# Fitting a nanobody around a methionine on HPr

A methionine projects from a helix at this site on the phosphocarrier protein HPr from Chlamydiota, with serines and nonpolar side chains nearby. The binder is a 126-residue nanobody, numbered sequentially along its chain. Every structure and every shift in binding described here comes from computation, and none has been measured.

Target: MKIVKKVKVKNKFGLHIRPAAAIAKILQSKKSSVFFTYKNDTVNARSVMGILSLVIKKNSIISVSVEGVDAEITMKEVTEVLNKCFEEE

Starting nanobody: DVQLVESGGGLVQAGGSLRVSCAASGRDYVLLVDGWFRQAPGKEREFVAAILIKRGITYYADSVKGRFTISRDSAKNTVYLQMNSLKPEDTAVYYCAALFKLKGVQDSTGVGTEYWGQGTQVTVSS

Folding the sequences together gives this model.
């Protein structure tokens, strides 16, 4: 199963260390492949360095691609992190 | 293939300083990010610092901000982590990591590949 969504990043300071680490942590227990695409750059969402390399700011729209047996729950949990406001950044 | 070799680890007293280095060698790939991670015994590997090659933007874990500095010598293809005001809690194996963009990805800039060094031990005594 493959799910692709465009998601607005609502993290207060964009997709930097804390939201990136939260996503990588969630994906440790997931089986699906997850990729983020922004401005023609695609990265593995399990890679903190990959996510940081995109330099994604608040309110940016990214493409999230999830493929695997647990794609539905994986997409849900990843988008929940992208919808959070991480205040301490 | 790419090889990453860490050096500069060792034993240092609390409050001291140490610089670890990571030299990259191998084929011509596009380097995107150099980073440092660490793993203490019985704990998960954690992010320490990263530098984005193109823009020079740096990131630091909260636990090391103000004490650690990541820097890079592009002529030597080497990344450094200067560690000041060391604490016993900084004791860990320090891994360098690099994100390279592989050729062969269509019109996109491609999905990068992470490469990891074998680690260098840093021990901070009280």
């Amino acid at each position: 199963m493959k799910i692709v969504k465009k998601v607005k990043v609502k993290n207060k300071f964009g997709l930097h260390i804390r939201p990136a680490a939260a996503i990588a942590k969630i994906l440790q227990s997931k089986k699906s492949s997850v990729f983020f695409t922004y401005k023609n750059d695609t990265v593995n969402a399990r890679s903190v360095m990959g996510i940081l390399s995109l330099v994604i700011k608040k309110n940016s729209i990214i493409s999230v691609s999830v493929e695997g047996v647990d794609a539905e729950i994986t997409m849900k949990e990843v988008t929940e992190v992208l919808n959070k406001c991480f205040e301490e950044e | 293939d790419v090889q990453l070799v860490e050096s500069g680890g060792g034993l240092v007293q609390a409050g001291g300083s140490l610089r670890v280095s990571c030299a990259a060698s191998g084929r011509d790939y596009v380097l995107l990010v150099d980073g440092w991670f660490r793993q203490a015994p019985g704990k998960e590997r954690e992010f320490v610092a990263a530098i984005l090659i193109k823009r020079g933007i740096t990131y630091y874990a909260d636990s090391v901000k103000g004490r650690f500095t990541i820097s890079r010598d592009s002529a030597k293809n080497t990344v450094y982590l200067q560690m000041n005001s060391l604490k016993p809690e900084d004791t860990a194996v320090y891994y360098c990591a690099a994100l390279f963009k592989l050729k062969g990805v269509q019109d996109s800039t491609g999905v990068g590949t992470e490469y990891w060094g074998q680690g260098t031990q840093v021990t901070v005594s009280s």

At the start, nanobody residues Val33, Phe37, Ala97 and Glu114 surround that methionine, HPr's Met49. Each mutant is built on the running best and compared with it. Changed residues always belong to the nanobody, and the residues they touch belong to HPr.

## 1. Asp34Gln, Leu52Arg, Leu99Met, Val111Ile

Q: Asp34 and Leu99 graze Met49, Leu52 lies against HPr's Leu52 and Ser53, and Val111 against Phe35 and Thr42. What happens when all four change?

A: The predicted loss is large. Met99 packs against Met49 and Ser53, but Arg52 moves to Val55, Ile111 keeps only Thr42, and the nanobody's Phe47 leaves HPr's Leu52. Disturbed packing may be responsible, though no single change can be blamed.

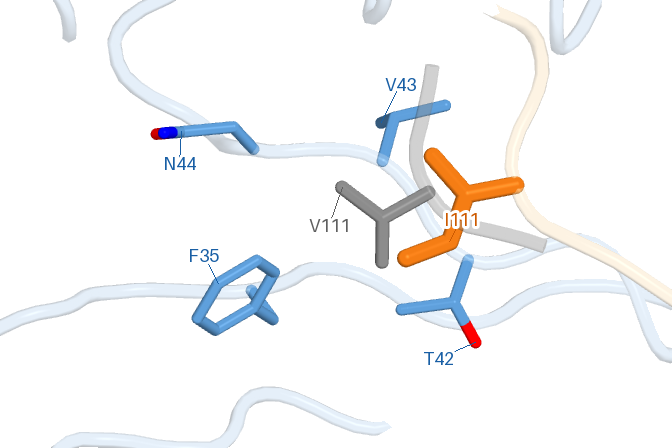
Val111Ile beside HPr's Phe35, Thr42, Val43 and Asn44, with the old side chain gray, the new one orange and target residues blue. These views use one predicted model apiece and draw its polar contacts as dashes; the description keeps to bonds found in a majority of the models.

## 2. Gly112Pro

Q: Gly112 in CDR3 just brushes Thr42. How does proline fare here?

A: It is predicted to be beneficial, and this mutant becomes the running best. Pro112 only skims Thr42 and Val43, so the gain probably comes from a stiffer backbone holding the loop against HPr's strand.

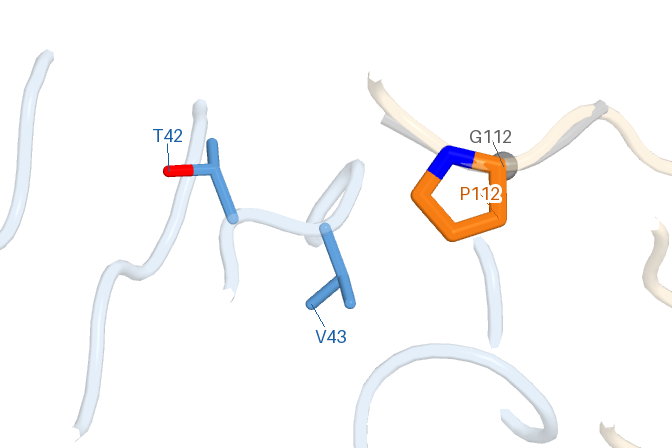
Gly112Pro with HPr's Thr42 and Val43.

## 3. Tyr59Phe

Q: Tyr59 in CDR2 rests on HPr's Ile17 and Leu52. Does its hydroxyl matter?

A: Removing it is predicted to be neutral, so tyrosine stays. Phe59 keeps the same partners, suggesting that the ring does the work on this nonpolar patch.

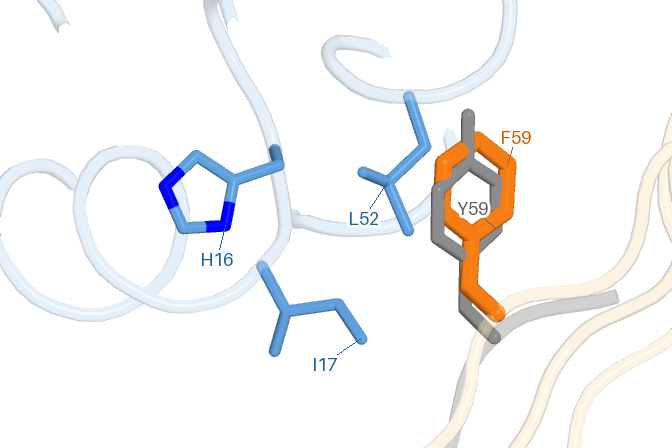
Tyr59Phe with HPr's His16, Ile17 and Leu52.

## 4. Leu52Val, Ala97Ile, Ser108Asp, Glu114Ile

Q: Leu52 meets HPr's Leu52 and Ser53, Ala97 meets Met49, Ser108 grazes Thr42, and Glu114 hydrogen-bonds to Ser47. What follows from replacing them together?

A: The modelled interaction gets much weaker, and the nanobody cannot be placed reliably. Crowding at 97 and the missing hydrogen-bond acceptor at 114 are plausible causes.

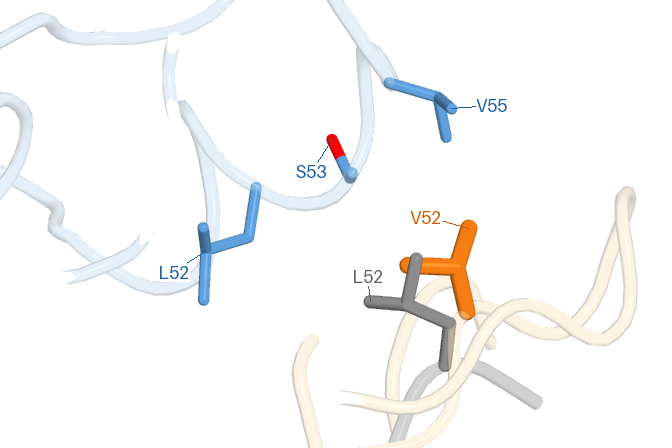
Leu52Val with HPr's Leu52, Ser53 and Val55.

## 5. Ala98Leu

Q: Ala98 in CDR3 has only marginal contact with Met49. What does a longer side chain do?

A: Predicted binding is essentially unchanged, and alanine is retained. Leu98 is just as marginal, so its extra bulk probably points away from HPr.

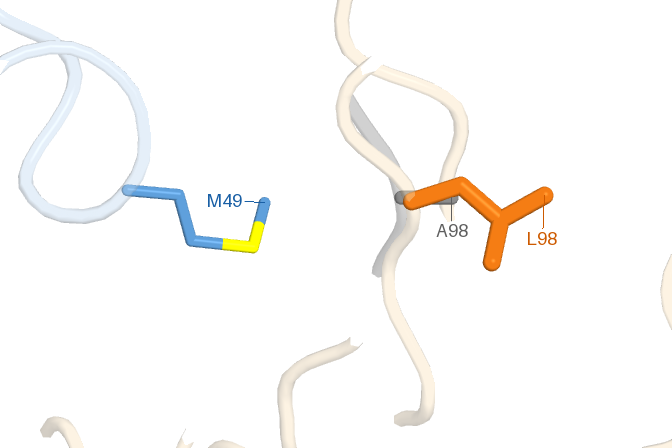
Ala98Leu with HPr's Met49.

## 6. Pro112Gln

Q: Pro112 skims Thr42 and Val43. Can glutamine take its place?

A: The swap is expected to hurt and is dropped. Gln112 skims the same residues, but the nanobody's neighboring Val111 loses Phe35, Thr42 and Val43. This supports the idea that proline positions its neighbor.

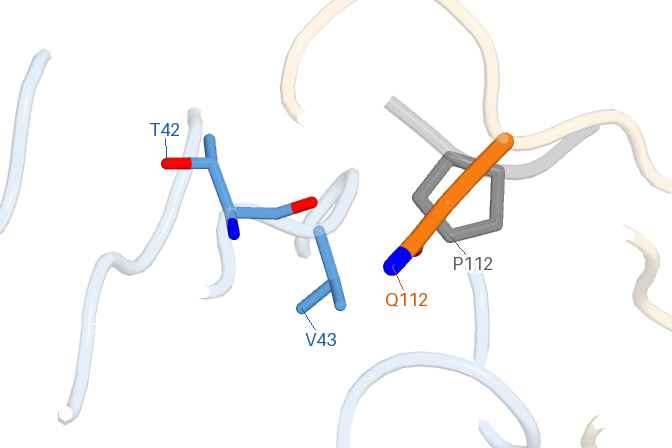
Pro112Gln with HPr's Thr42 and Val43.

## 7. Ala97Lys, Lys101Tyr, Pro112Ala, Glu114Gln

Q: In CDR3, Ala97 contacts Met49, Lys101 grazes Asp41, Pro112 skims Thr42 and Val43, and Glu114 bonds to Ser47. How does this combination do?

A: It is predicted to be strongly deleterious, with no dependable bound arrangement. A long, charged lysine may clash with the nonpolar Met49, and losing proline may loosen the loop.

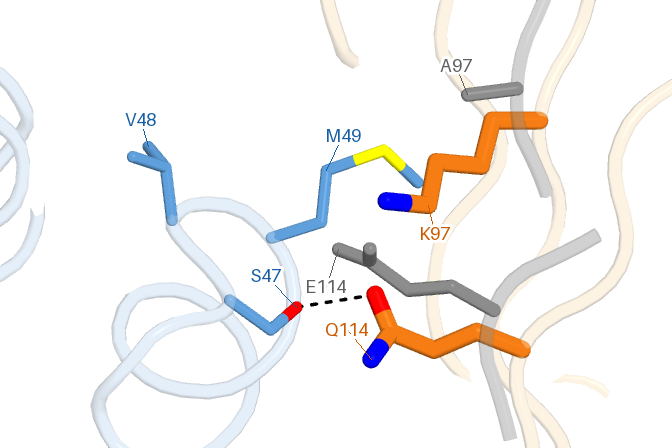
Glu114Gln and Ala97Lys with HPr's Ser47, Val48 and Met49.

## 8. Glu114Met

Q: Glu114 hydrogen-bonds to Ser47 while lying against it and Met49. Will a nonpolar chain of similar length serve?

A: The result is a predicted loss, so glutamate stays. Met114 still meets Met49 but gives up Ser47, implying that the bond to the serine hydroxyl is valuable.

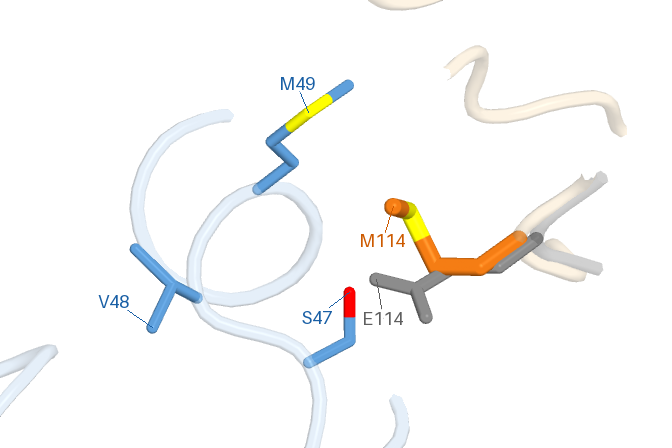
Glu114Met with HPr's Ser47, Val48 and Met49.

## 9. Val30Arg, Thr109Arg, Val111Ile, Glu114Asp

Q: Val30 and Thr109 have no lasting contact with HPr, Val111 sits on Phe35, Thr42 and Val43, and Glu114 bonds to Ser47. What do these four changes bring?

A: The modelled interaction gets stronger, and all four enter the running best. Neither arginine engages HPr steadily, Ile111 covers the same strand residues, and Asp114 keeps Ser47 and Met49. Fuller packing or a less floppy acid might help, but the contacts do not settle it.

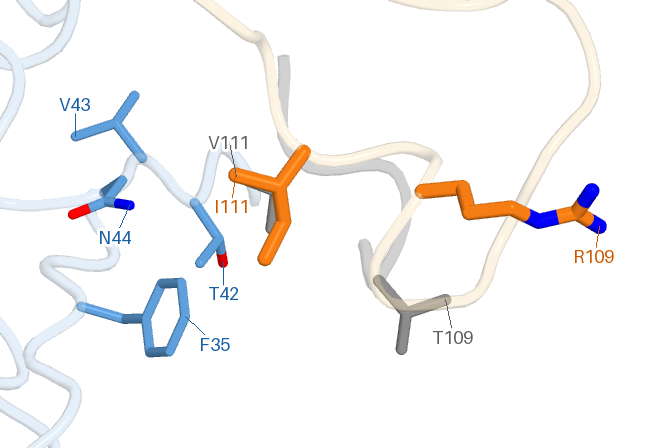
Val111Ile and Thr109Arg with HPr's Phe35, Thr42, Val43 and Asn44.

## 10. Asp34Asn, Gly35Leu, Leu52Val, Leu99Tyr

Q: Asp34 and Gly35 brush Met49, Leu52 contacts Ser53, and Leu99 covers Met49 and Gly50. How does HPr accommodate this set?

A: A large loss is predicted. Leu35 reaches Met49 and Tyr99 adds Ser53, yet the nanobody's Phe37, Phe47 and Ile57 lose HPr's Met49, Leu52 and Val55, respectively. The added bulk may wedge the surfaces apart.

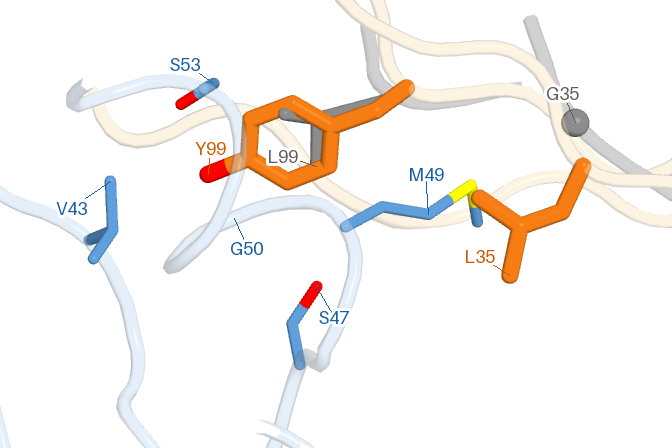
Leu99Tyr and Gly35Leu with HPr's Val43, Ser47, Met49, Gly50 and Ser53.

## 11. Asp34Glu, Arg55Tyr, Gly110Pro, Asp114Glu

Q: Asp34 grazes Met49, Arg55 leans on HPr's Val55, Gly110 has no steady partner, and Asp114 bonds to Ser47. What is the effect of changing them all?

A: The mutant is predicted to be deleterious and is set aside. Tyr55 and Glu114 keep their partners, while the nanobody's Leu52, Ile57 and Leu99 lose Ser53, Val55 and Gly50, respectively. The fit seems to loosen, for no clear reason.

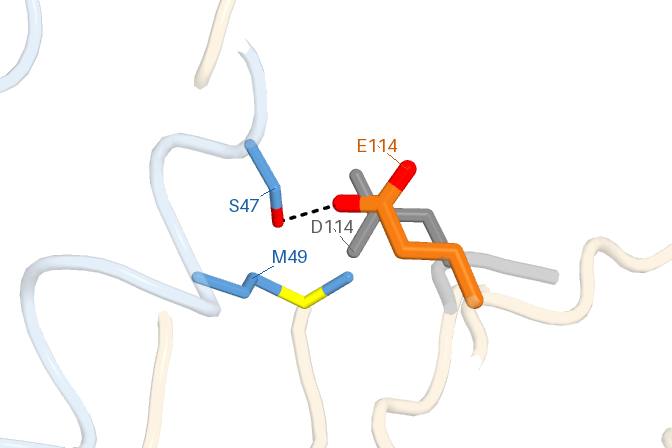
Asp114Glu with HPr's Ser47 and Met49.

## 12. Arg55Tyr

Q: Arg55 in CDR2 leans on HPr's Val55. What does tyrosine do by itself?

A: It makes little predicted difference, and arginine remains. Tyr55 also rests on the valine, so either a hydrocarbon stem or a ring seems adequate. The previous loss probably involves the other changes.

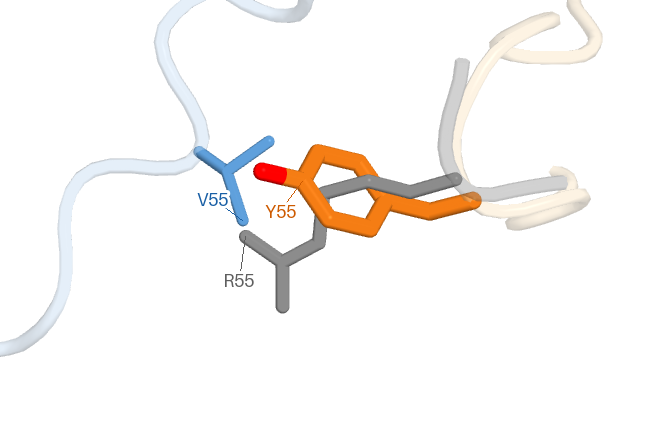
Arg55Tyr with HPr's Val55.

## 13. Gly35Val

Q: Gly35, at the end of CDR1, lightly touches Met49. What if it gains a side chain?

A: Valine is expected to hurt badly. It contacts Met49, but the nanobody's Phe37 loses that methionine, Phe47 loses HPr's Leu52, and the nanobody's Leu52 loses Ser53. Glycine apparently leaves the hollow that Met49 needs, which also fits the Gly35Leu mutant.

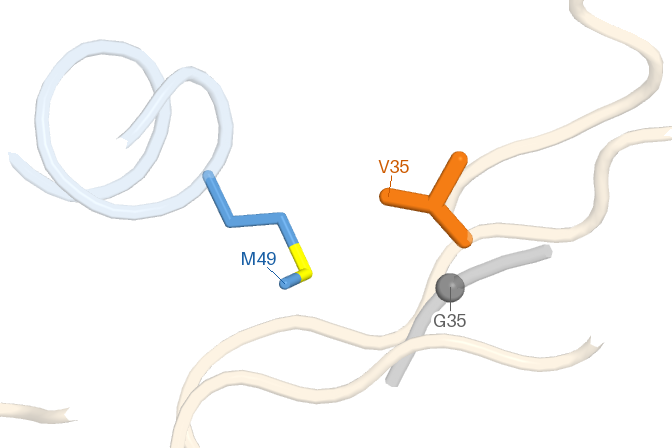
Gly35Val with HPr's Met49.

## 14. Asp34Val, Gly35Gln, Leu52Tyr, Ile57Leu

Q: Asp34 and Gly35 border Met49, while Leu52 and Ile57 in CDR2 contact Ser53 and Val55. How do their replacements fare?

A: Predicted binding falls sharply, and no trustworthy complex emerges. Gln35 may obstruct the hollow for Met49, though the other changes could contribute.

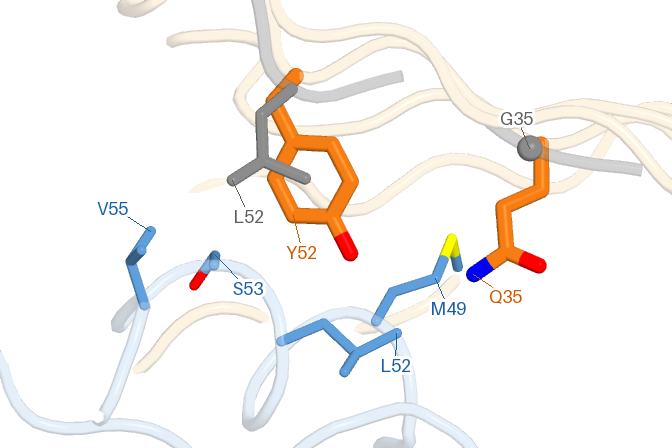
Leu52Tyr and Gly35Gln with HPr's Met49, Leu52, Ser53 and Val55.

## 15. Leu52Asn

Q: The nanobody's Leu52 sits against Ser53. Is a polar residue acceptable here?

A: The change is predicted to be neutral, and leucine is kept. Asn52 hydrogen-bonds to the backbone of HPr's Leu52, which may offset the lost packing.

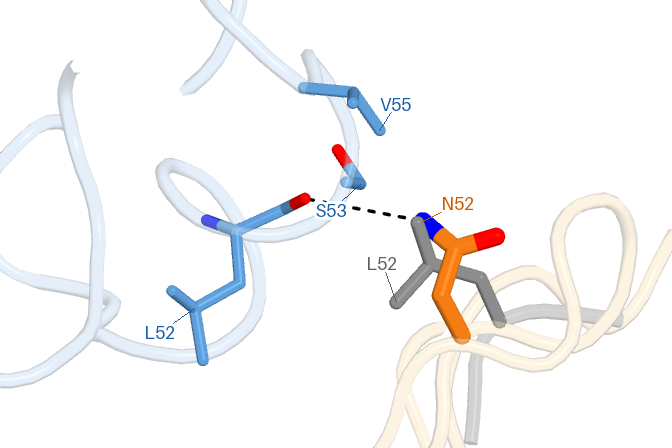
Leu52Asn with HPr's Leu52, Ser53 and Val55.

## 16. Val33Thr, Gly35Gln, Arg55Val, Ala97Pro

Q: Val33, Gly35 and Ala97 line the space around Met49, and Arg55 meets HPr's Val55. What comes of altering all four?

A: The modelled interaction becomes far weaker, leaving the nanobody's placement uncertain. Several walls of the methionine pocket change at once, probably spoiling its shape.

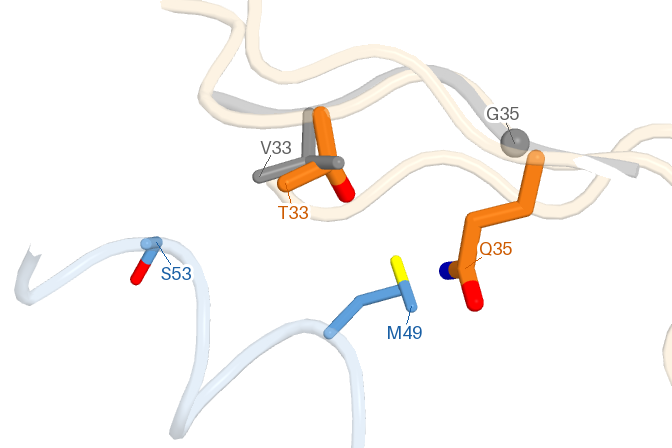
Val33Thr and Gly35Gln with HPr's Met49 and Ser53.

## 17. Ala97Gln

Q: Ala97 presents its methyl group to Met49. How does glutamine compare?

A: It gives a predicted loss, so alanine stays. Gln97 still contacts Met49, and the nanobody's Phe47 and Ala50 now do too. The larger, polar side chain may nudge the methionine into a less favorable position.

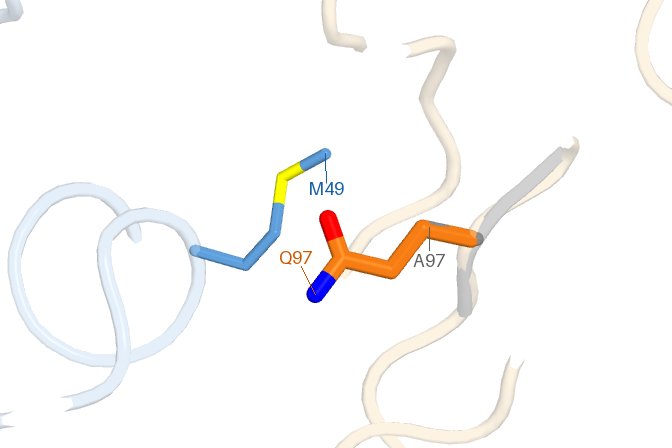
Ala97Gln with HPr's Met49.

## 18. Leu99Phe

Q: Leu99 in CDR3 covers Met49 and Gly50. What does an aromatic ring do here?

A: It is expected to hurt and is not kept. Phe99 additionally reaches Val43 and Ser53, so the contacts alone do not explain the loss. A rigid ring may fit the helix less comfortably than leucine.

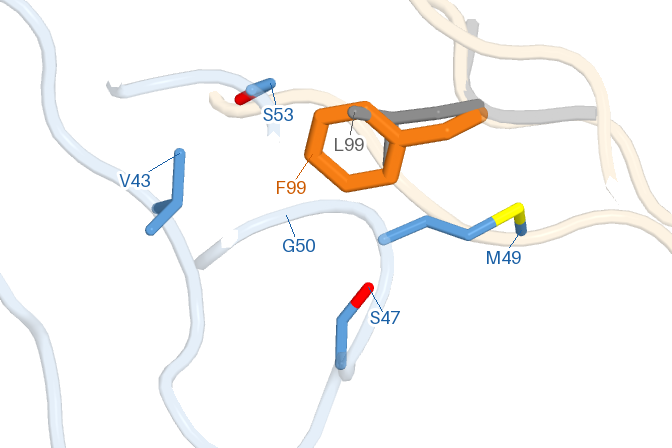
Leu99Phe with HPr's Val43, Ser47, Met49, Gly50 and Ser53.

## 19. Val33Pro, Leu52Phe, Leu99Tyr, Asp114Asn

Q: Val33, Leu99 and Asp114 all contact Met49, Asp114 also bonds to Ser47, and Leu52 meets Ser53. What happens with this set?

A: The predicted loss is large. The nanobody shifts, Pro33 and Asn114 lose Met49, the Ser47 bond disappears, and Ile111 leaves Thr42 and Val43. A new salt bridge from the nanobody's Lys101 to Asp41 apparently cannot compensate.

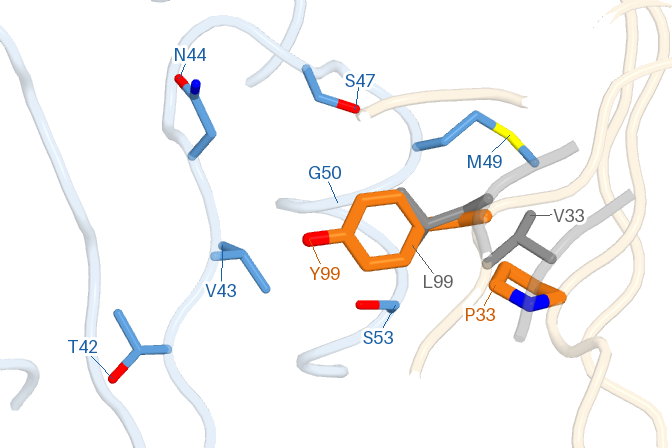
Leu99Tyr and Val33Pro with HPr's Thr42, Val43, Asn44, Ser47, Met49, Gly50 and Ser53.

## The resulting design

The best design overall is mutant 9, carrying Val30Arg, Thr109Arg, Val111Ile, Gly112Pro and Glu114Asp. It is predicted to bind far better than the start, with a confidently modelled interface.

Final nanobody: DVQLVESGGGLVQAGGSLRVSCAASGRDYRLLVDGWFRQAPGKEREFVAAILIKRGITYYADSVKGRFTISRDSAKNTVYLQMNSLKPEDTAVYYCAALFKLKGVQDSRGIPTDYWGQGTQVTVSS

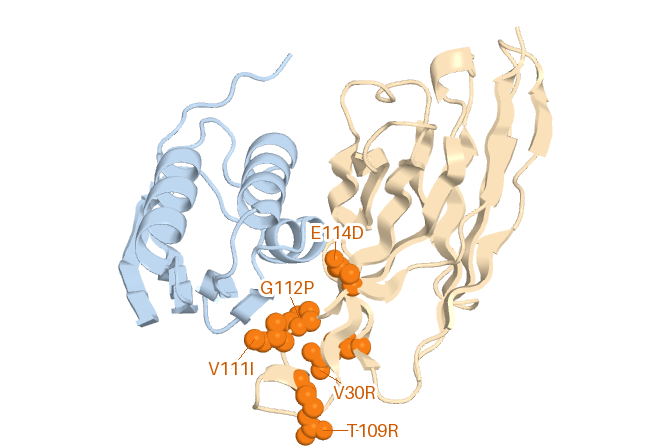
The whole final complex, with HPr pale blue, the nanobody pale orange and side chains that differ from the start as orange spheres.

## What HPr wants from a binder

The predictions favor a nonpolar pocket for HPr's Met49, formed by the nanobody's Val33, Phe37, Ala97 and Leu99, with Gly35 leaving room. Beside it, they favor an acid at 114 that hydrogen-bonds to HPr's Ser47. They also favor a branched nonpolar residue at 111 against HPr's Phe35, Thr42 and Val43, supported by proline at 112.

Aromatic rings at nanobody positions 47 and 59 cover HPr's Ile17 and Leu52, the nanobody's Ile57 meets HPr's Val55, and its Asp62 pairs with HPr's Arg18. There is some latitude in the nanobody: Asn52, Tyr55, Phe59 and Leu98 are each predicted to be neutral.

The predictions argue against adding a side chain at 35, enlarging 97, placing a ring at 99, giving up proline at 112 or making 114 nonpolar. Around HPr's methionine, they reward leaving the right space more than adding contacts.